# Designing a minibinder against a bacterial thioredoxin family protein

The target is a bacterial thioredoxin family protein.

Target sequence: MQVQSTMLPLGTLAPDFELPDMHLLSGIQSFQDLKGEQGTWIMFWCNHCPFVRHIQSVVIQRAQYYIDQGIGVIAISSNDAGQFPEDGPQAMKVWAQTHAYPFPYLYDASQNIARAYQAACTPDFYLFDANDRCVYRGRFDASTPHNEVSVTGIDLCTAIDQLLEGQVLDTDQYPSIGCNIKWRAVTESS

Starting binder sequence: DDEKEKEREYLERKYKILKEMLKGIRKLIRESSGNGEDPFELYRRRYVLRMEARKLKRELKRMEE

The two are predicted to dock like this:
């Protein structure tokens, strides 16, 4: 259902990972493999989330722009594929190919990477500087499927522009709103 | 040292070549967008070349210490 992101503390060192890429690179990829020279944009993502689909075309367009400026862009899906096979690794491969994602699309089967990033929803955005420290986290912009705000990416893109220009980033940052990450049931008495 | 200087010059030349290849890939990606061509292999090559260029830059920086 709809939830807010938890807002990872600014300055947090990017949690590393070793996850399979279902798209461009195949095989296991790490944060160190994929990070950009100028910074790294990570987003928690999935195929079926209406909040993700709402912003997807603009996210792709902005990602293409920033990749060429030295930003590493990485999408991660952590949704339980047992309950939601439409978000599983085979579906991820097909979806990324169909929409021509210009970035890798990693599968977090254990959900440990979502936990390490304190991720709660899709979409959720993280920006790390060249020293791998979190300088932005939260929403793409204020647009939702339910309001009349245009999708522009203004919140994330302003942060990336400030990072690229060597400026101090604003700390007035807003949580993302999206679909809850689909956690595997651990222990359920009902 | 002569061996270190030759290695540094080799790596610098390789790095410059990778940077020029990246410029070419960016141009091809823009052109494929206008032609409706599937950019998958261009996107893959861009990431691979960026990863290689970053490795070389780090190695060159270490040799300057």
């Amino acid at each position: 259902m709809q939830v807010q992101s938890t807002m990872l503390p600014l300055g947090t060192l990017a949690p590393d990972f070793e996850l399979p890429d279902m798209h461009l690179l195949s095989g296991i990829q790490s944060f160190q493999d994929l990070k950009g020279e100028q910074g790294t944009w990570i987003m928690f993502w999935c195929n079926h989330c209406p909040f993700v689909r709402h912003i997807q075309s603009v996210v792709i367009q902005r990602a293409q722009y920033y990749i060429d400026q030295g930003i590493g862009v990485i999408a991660i899906s952590s949704n339980d594929a047992g309950q939601f096979p439409e978000d599983g690794p085979q579906a991820m491969k097909v979806w990324a190919q169909t929409h021509a994602y210009p970035f890798p699309y990693l599968y977090d089967a254990s959900q440990n990477i979502a936990r390490a990033y304190q991720a709660a929803c899709t979409p959720d955005f993280y920006l790390f500087d060249a020293n791998d420290r979190c300088v932005y986290r939260g929403r793409f912009d204020a647009s939702t499927p339910h309001n009349e705000v245009s999708v522009t990416g203004i919140d994330l893109c302003t942060a990336i522009d400030q990072l690229l220009e060597g400026q101090v980033l604003d700390t007035d940052q807003y949580p993302s709103i999206g679909c809850n990450i689909k956690w595997r049931a651990v222990t359920e008495s009902s | 040292d002569d061996e270190k200087e030759k290695e540094r010059e080799y790596l610098e030349r390789k790095y410059k070549i990778l940077k020029e290849m990246l410029k070419g890939i960016r141009k091809l990606i823009r052109e494929s967008s206008g032609n409706g061509e599937d950019p998958f292999e261009l996107y893959r090559r861009r990431y691979v070349l960026r990863m290689e260029a970053r490795k070389l830059k780090r190695e060159l920086k270490r040799m300057e210490e």

All structures and outcomes here are computed predictions, and none comes from an experiment.

## Round 1

What happens when the binder takes R to L at position 46 and R to W at position 54?

Prediction: The variant ranks far lower than the starting design, which remains the reference. Binder R46 normally hydrogen-bonds to target Q64, rests against I67 and forms a salt bridge with D68, while binder R54 hydrogen-bonds to the target backbone at Q32, D33 and K35. Hydrophobic replacements probably forfeit these polar links, though the variant cannot be placed reliably enough to tell.

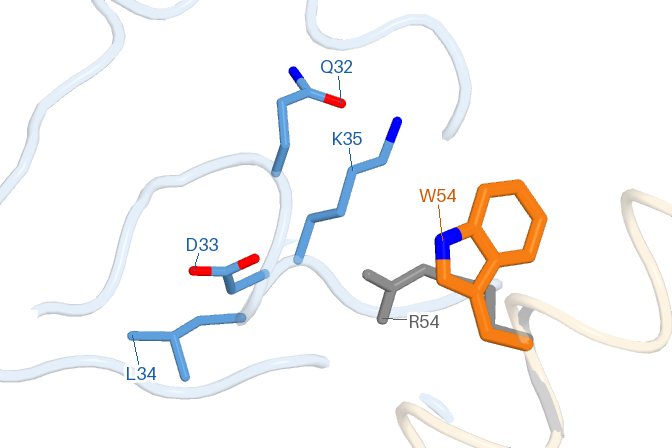
R to W at position 54, overlaid on the earlier pose near target Q32, D33, L34 and K35, with the old side chain gray, the new one orange and target residues blue. These views use one predicted model apiece and draw its polar contacts as dashes; the text counts only contacts that most of the models share.

## Round 2

How does the binder fare with R to I at position 44 and M to R at position 51?

Prediction: Predicted affinity falls sharply, and neither replacement is kept. In the reference, binder R44 only grazes target L24 and L25, and binder M51 lies against target D33. The variant has no dependable bound arrangement, so contacts cannot explain the loss.

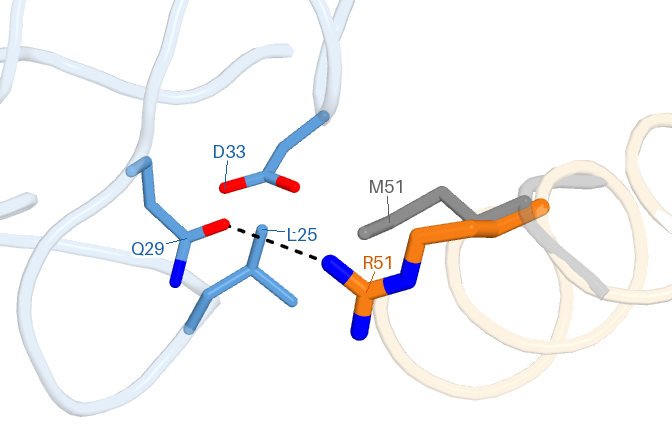
M to R at position 51, with target L25, Q29 and D33.

## Round 3

What follows from Y to L at position 47 and R to N at position 54?

Prediction: This design is predicted to bind better and becomes the reference. Binder Y47 touches target L25, I67 and P104 and hydrogen-bonds to the V73 backbone. Leucine gives up that bond and settles among target L24, L25, L34 and P104, a hydrophobic patch that plausibly suits a nonpolar side chain. Binder N54, though shorter than arginine, still hydrogen-bonds to the target backbone at D33 and K35.

Elsewhere, binder D38 gains a hydrogen bond to target Q97, and binder M51 reaches target L25 and L34. Neither replacement can be credited alone.

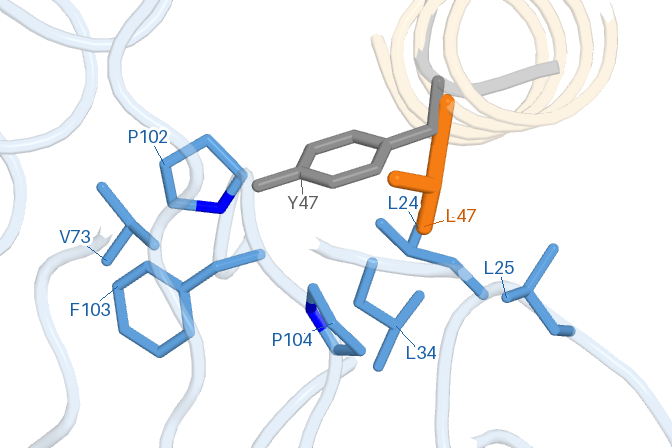
Y to L at position 47, with target L24, L25, L34, V73 and P104.

## Round 4

What is the effect of Y to L at position 15 and Y to F at position 43?

Prediction: The ranking hardly moves, so the reference stays. Binder position 15 loses its hydrogen bond to target E37, and binder K19 loses its salt bridge to the same residue. Binder F43 keeps tyrosine's contacts with target L24, Y101 and P102 and adds A100, suggesting that the ring matters more than its hydroxyl.

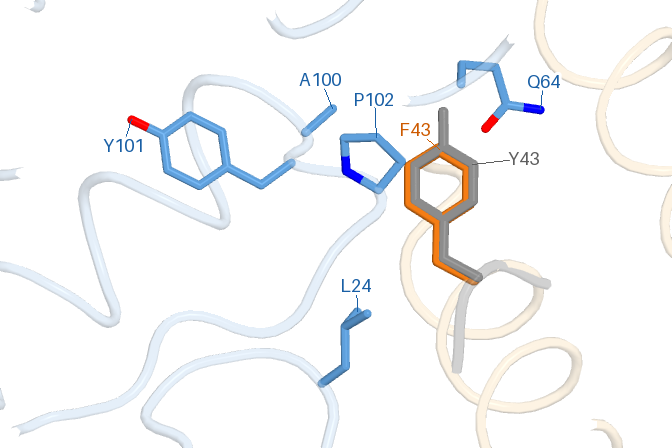
Y to F at position 43, with target L24, A100, Y101 and P102.

## Round 5

How do M to L at position 51 and K to S at position 55 compare with the reference?

Prediction: Predicted affinity is about the same, and the pair is set aside. Binder L51 meets target L25, D33 and L34 just as methionine does, as befits a similar nonpolar side chain. Position 55 has no lasting target contact either way. Binder R50 loses its hydrogen bond to the target I71 backbone at no evident net cost.

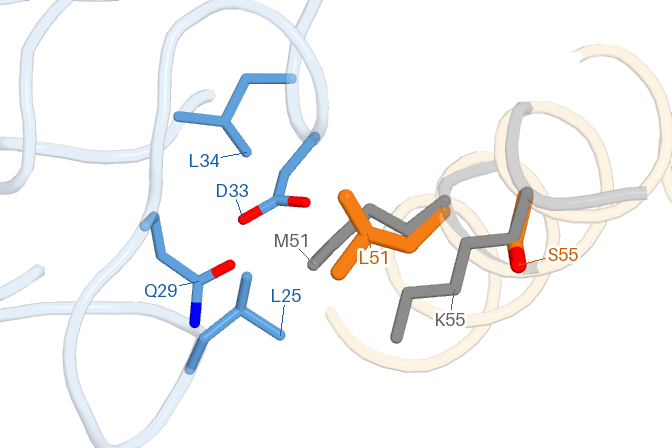
M to L at position 51 and K to S at position 55, with target L25, Q29, D33 and L34.

## Round 6

What comes of I to L at position 29 and L to F at position 47?

Prediction: The pair is disfavored by the calculation, leaving the reference in place. Binder position 29 loses a faint touch on target Q64. Binder F47 retains target L24, L25 and P104 but trades L34 for F103, and binder R46 gains a hydrogen bond to the target P102 backbone. Phenylalanine may fit this patch less well than leucine, although position 29 could contribute.

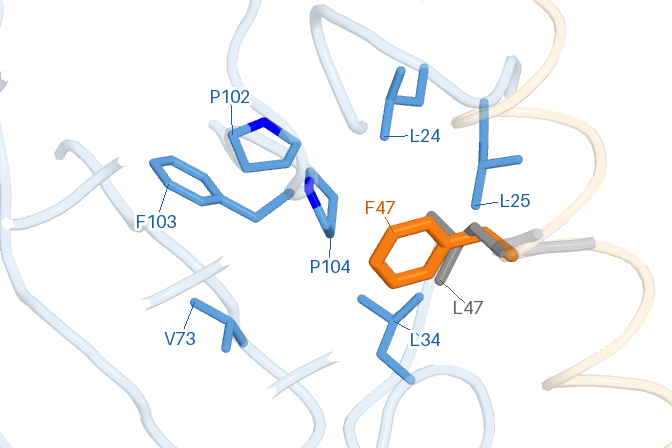
L to F at position 47, with target L24, L25, L34, F103 and P104.

## Round 7

Where do Y to H at position 15 and F to Y at position 40 leave the design?

Prediction: It ranks about level with the reference, which is retained. Binder H15 lacks tyrosine's hydrogen bond to target E37. Binder Y40 stays against target H23, L24 and Q97 and adds a hydrogen bond to the H23 backbone. The gain and loss may cancel, or both may be minor.

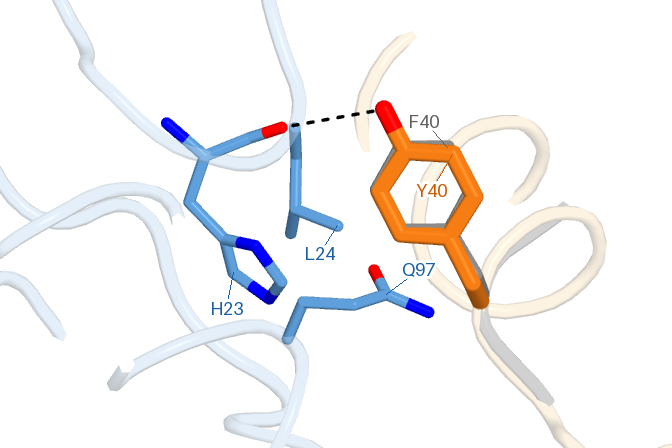
F to Y at position 40, with target H23, L24 and Q97.

## Round 8

What happens with P to S at position 39 and N to D at position 54?

Prediction: Modelled binding is essentially unchanged, and the reference stands. Either residue at binder position 39 just brushes target A100. Binder D54 loses asparagine's backbone hydrogen bonds and brings a negative charge near target E37, while the binder's K19 salt bridge, D38 hydrogen bond and L47 contact with target L34 disappear. New contacts may compensate: binder Y43 reaches target Q64 and A100, and binder R50 hydrogen-bonds to the target L34 backbone.

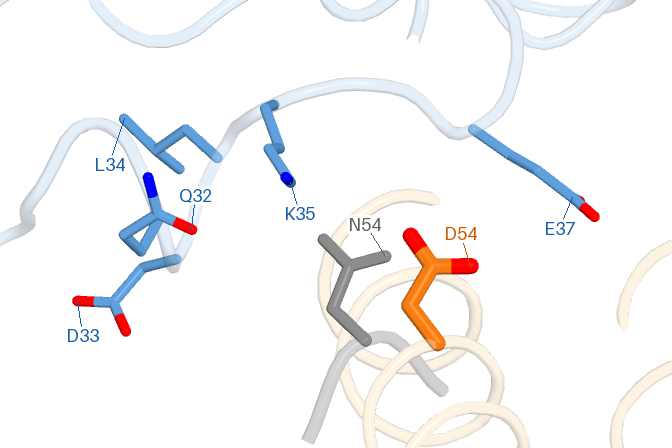
N to D at position 54, with target D33, K35 and E37.

## Round 9

How does the complex respond to R to Y at position 46 and L to I at position 47?

Prediction: These replacements are predicted to destabilize the complex greatly and are dropped. Binder Y46 still touches target I67 but loses the hydrogen bond to Q64 and the salt bridge with D68, which binder R30 now pairs with. Of the target's hydrophobic patch, binder I47 holds only L25. Binder Y43 also loses target L24 and Y101. Isoleucine branches close to the backbone, which may keep it from filling the space leucine occupies.

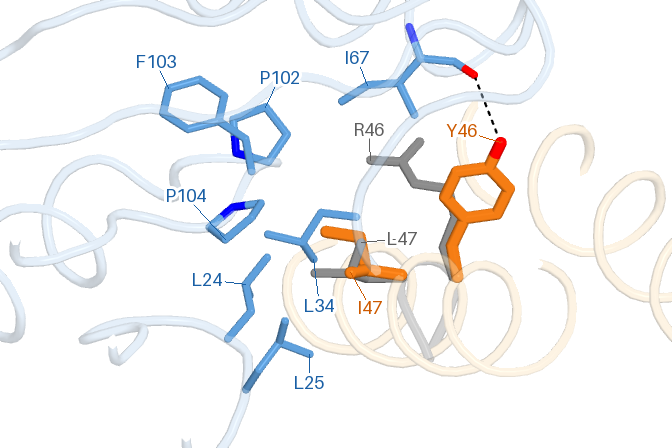
L to I at position 47 and R to Y at position 46, with target L24, L25, L34, I67 and P104.

## Round 10

What do R to S at position 26 and K to P at position 27 do?

Prediction: The calculation shows no real preference, so the reference carries on. Binder R26 leans on target D68 and bonds to its backbone, and serine also hydrogen-bonds to D68. Position 27 makes no steady contact before or after. Proline often disrupts a helix, but no net penalty appears here.

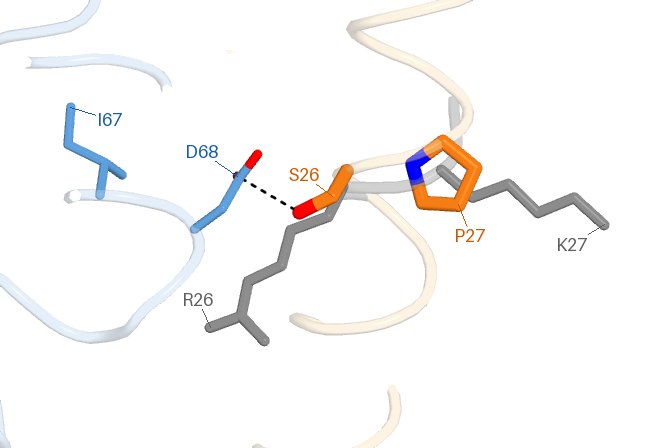
R to S at position 26 and K to P at position 27, with target I67 and D68.

## Round 11

What is the result of P to V at position 39 and R to Q at position 58?

Prediction: The variant is expected to bind about as well, and is not adopted. Binder V39 loses proline's marginal contact with target A100. Binder Q58 only skims target Q32 and K35, whereas arginine hydrogen-bonds to the Q32 backbone. That bond appears dispensable, as does the one between binder D38 and target Q97, which also goes.

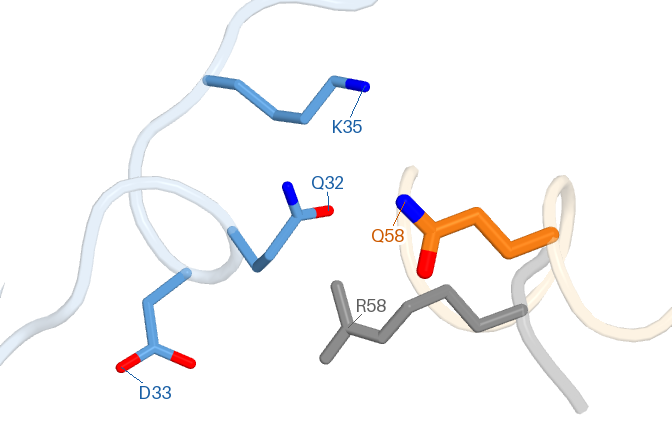
R to Q at position 58, with target Q32, D33 and K35.

## Round 12

How does R to Y at position 46 fare alongside L to W at position 47?

Prediction: It ranks roughly even with the reference, which stays. Binder Y46 again keeps target I67 but loses arginine's polar links, and binder R30 again pairs with target D68. Binder W47 covers all of leucine's patch, extends to target I67, G72, V73 and F103, and hydrogen-bonds to the P102 backbone.

Only position 47 differs from round 9, so beside Y46, tryptophan is strongly favored over isoleucine. Its broad contact may offset a cost at position 46.

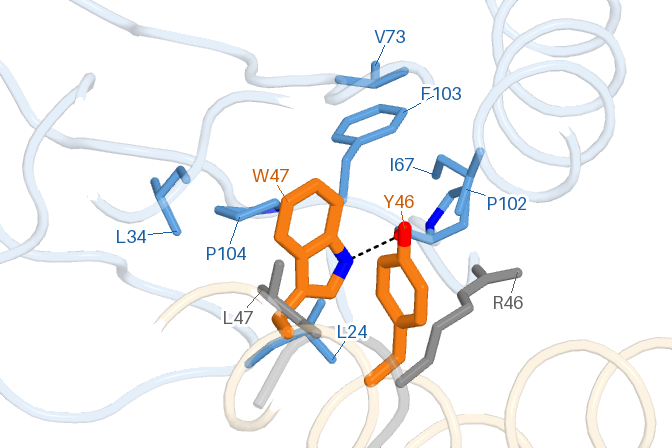
L to W at position 47 and R to Y at position 46, with target L24, L34, I67, V73, P102, F103 and P104.

## Round 13

What follows from F to I at position 40 and M to V at position 51?

Prediction: Predicted affinity rises, and this design becomes the reference. Binder I40 keeps target H23 and Q97 while exchanging L24 for A100. Binder V51 retains target D33 but gives up L25 and L34, and the hydrogen bonds from binder D38 and R50 to the target vanish. The contacts do not readily explain the gain, and the two replacements cannot be separated.

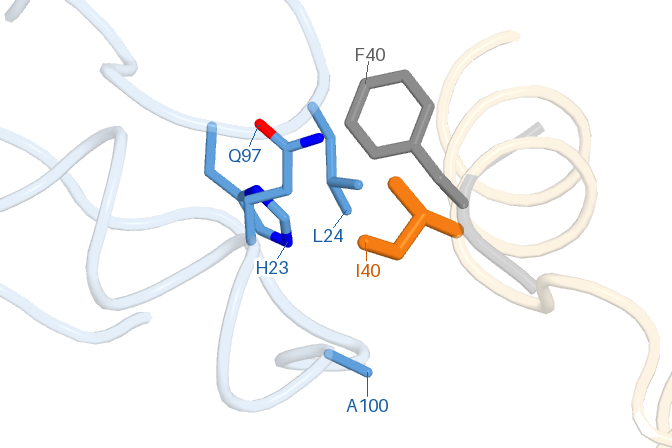
F to I at position 40, with target H23, L24, Q97 and A100.

## Round 14

What is the effect of Y to R at position 43 and L to R at position 47?

Prediction: The variant is predicted to bind far worse, and the reference holds. Binder Y43 normally lies on target L24, Y101 and P102, and binder L47 on target L24, L25, L34 and P104. No trustworthy arrangement emerges with the arginines, probably because burying charges against this largely nonpolar surface is costly.

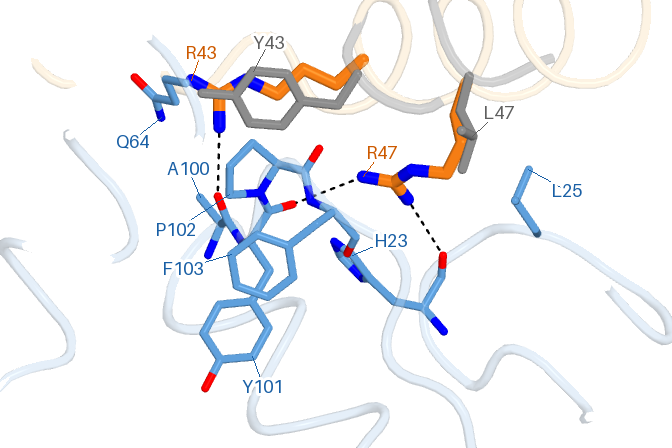
L to R at position 47 and Y to R at position 43, with target L25, Y101, P102 and F103.

## Round 15

What comes of R to S at position 26 and A to R at position 53?

Prediction: Computed affinity stays about level, and neither replacement is carried forward. Binder S26 barely reaches target D68, which arginine rests against. Binder R53, unlike alanine, contacts target E37 and forms a salt bridge, but binder K19 loses its own bridge to E37. One charge pair may simply substitute for the other.

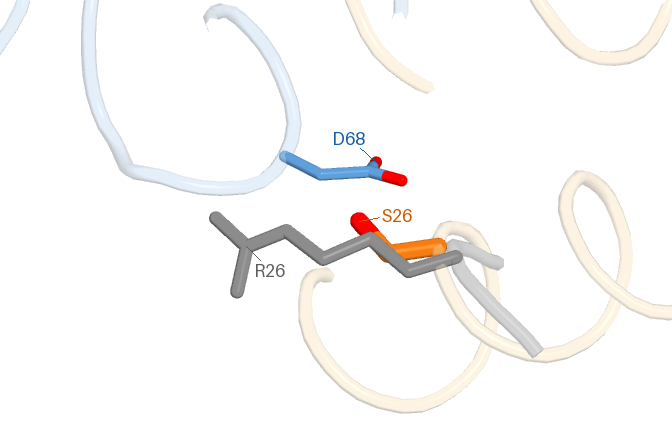
R to S at position 26, with target D68.

## Which design ranks highest overall?

The round 13 design is the best, ranking far higher than the start with a confidently predicted interface. It carries F to I at position 40, Y to L at position 47, M to V at position 51 and R to N at position 54.

Final sequence: DDEKEKEREYLERKYKILKEMLKGIRKLIRESSGNGEDPIELYRRRLVLRVEANKLKRELKRMEE

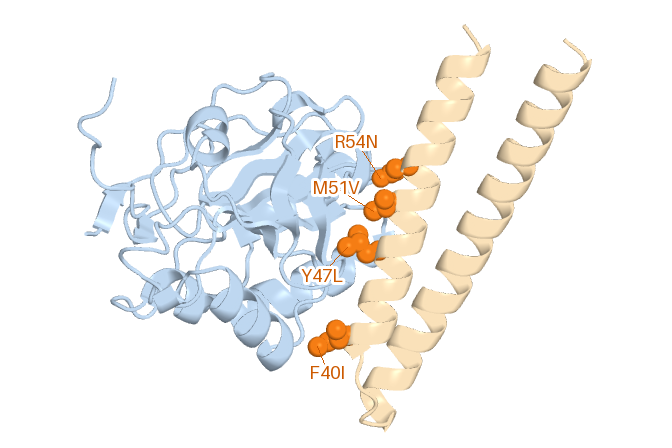
The whole final complex, with the target pale blue, the binder pale orange and side chains that differ from the start as orange spheres.

## What does this target want from a binder?

The predictions favor a nonpolar center on the binder's second helix. Position 43 suits an aromatic ring, tyrosine or phenylalanine, against target L24, Y101 and P102. Position 47 suits leucine against target L24, L25, L34 and P104. Shape seems to matter more than size there, since tryptophan is accommodated alongside Y46. On either side, binder I40 and V51 are favored as a pair.

Around this center, the favored design keeps binder R46 facing target Q64 and D68, and uses N54, introduced together with L47, to hydrogen-bond to the target backbone at D33 and K35. The replacements tried at binder positions 15, 26, 27, 39, 53, 55 and 58 make little predicted difference.

The calculations argue most strongly against arginines at binder positions 43 and 47 together, L46 with W54, I44 with R51, and Y46 with I47, and less strongly against L29 with F47. Each of these warnings applies to the pair as tested.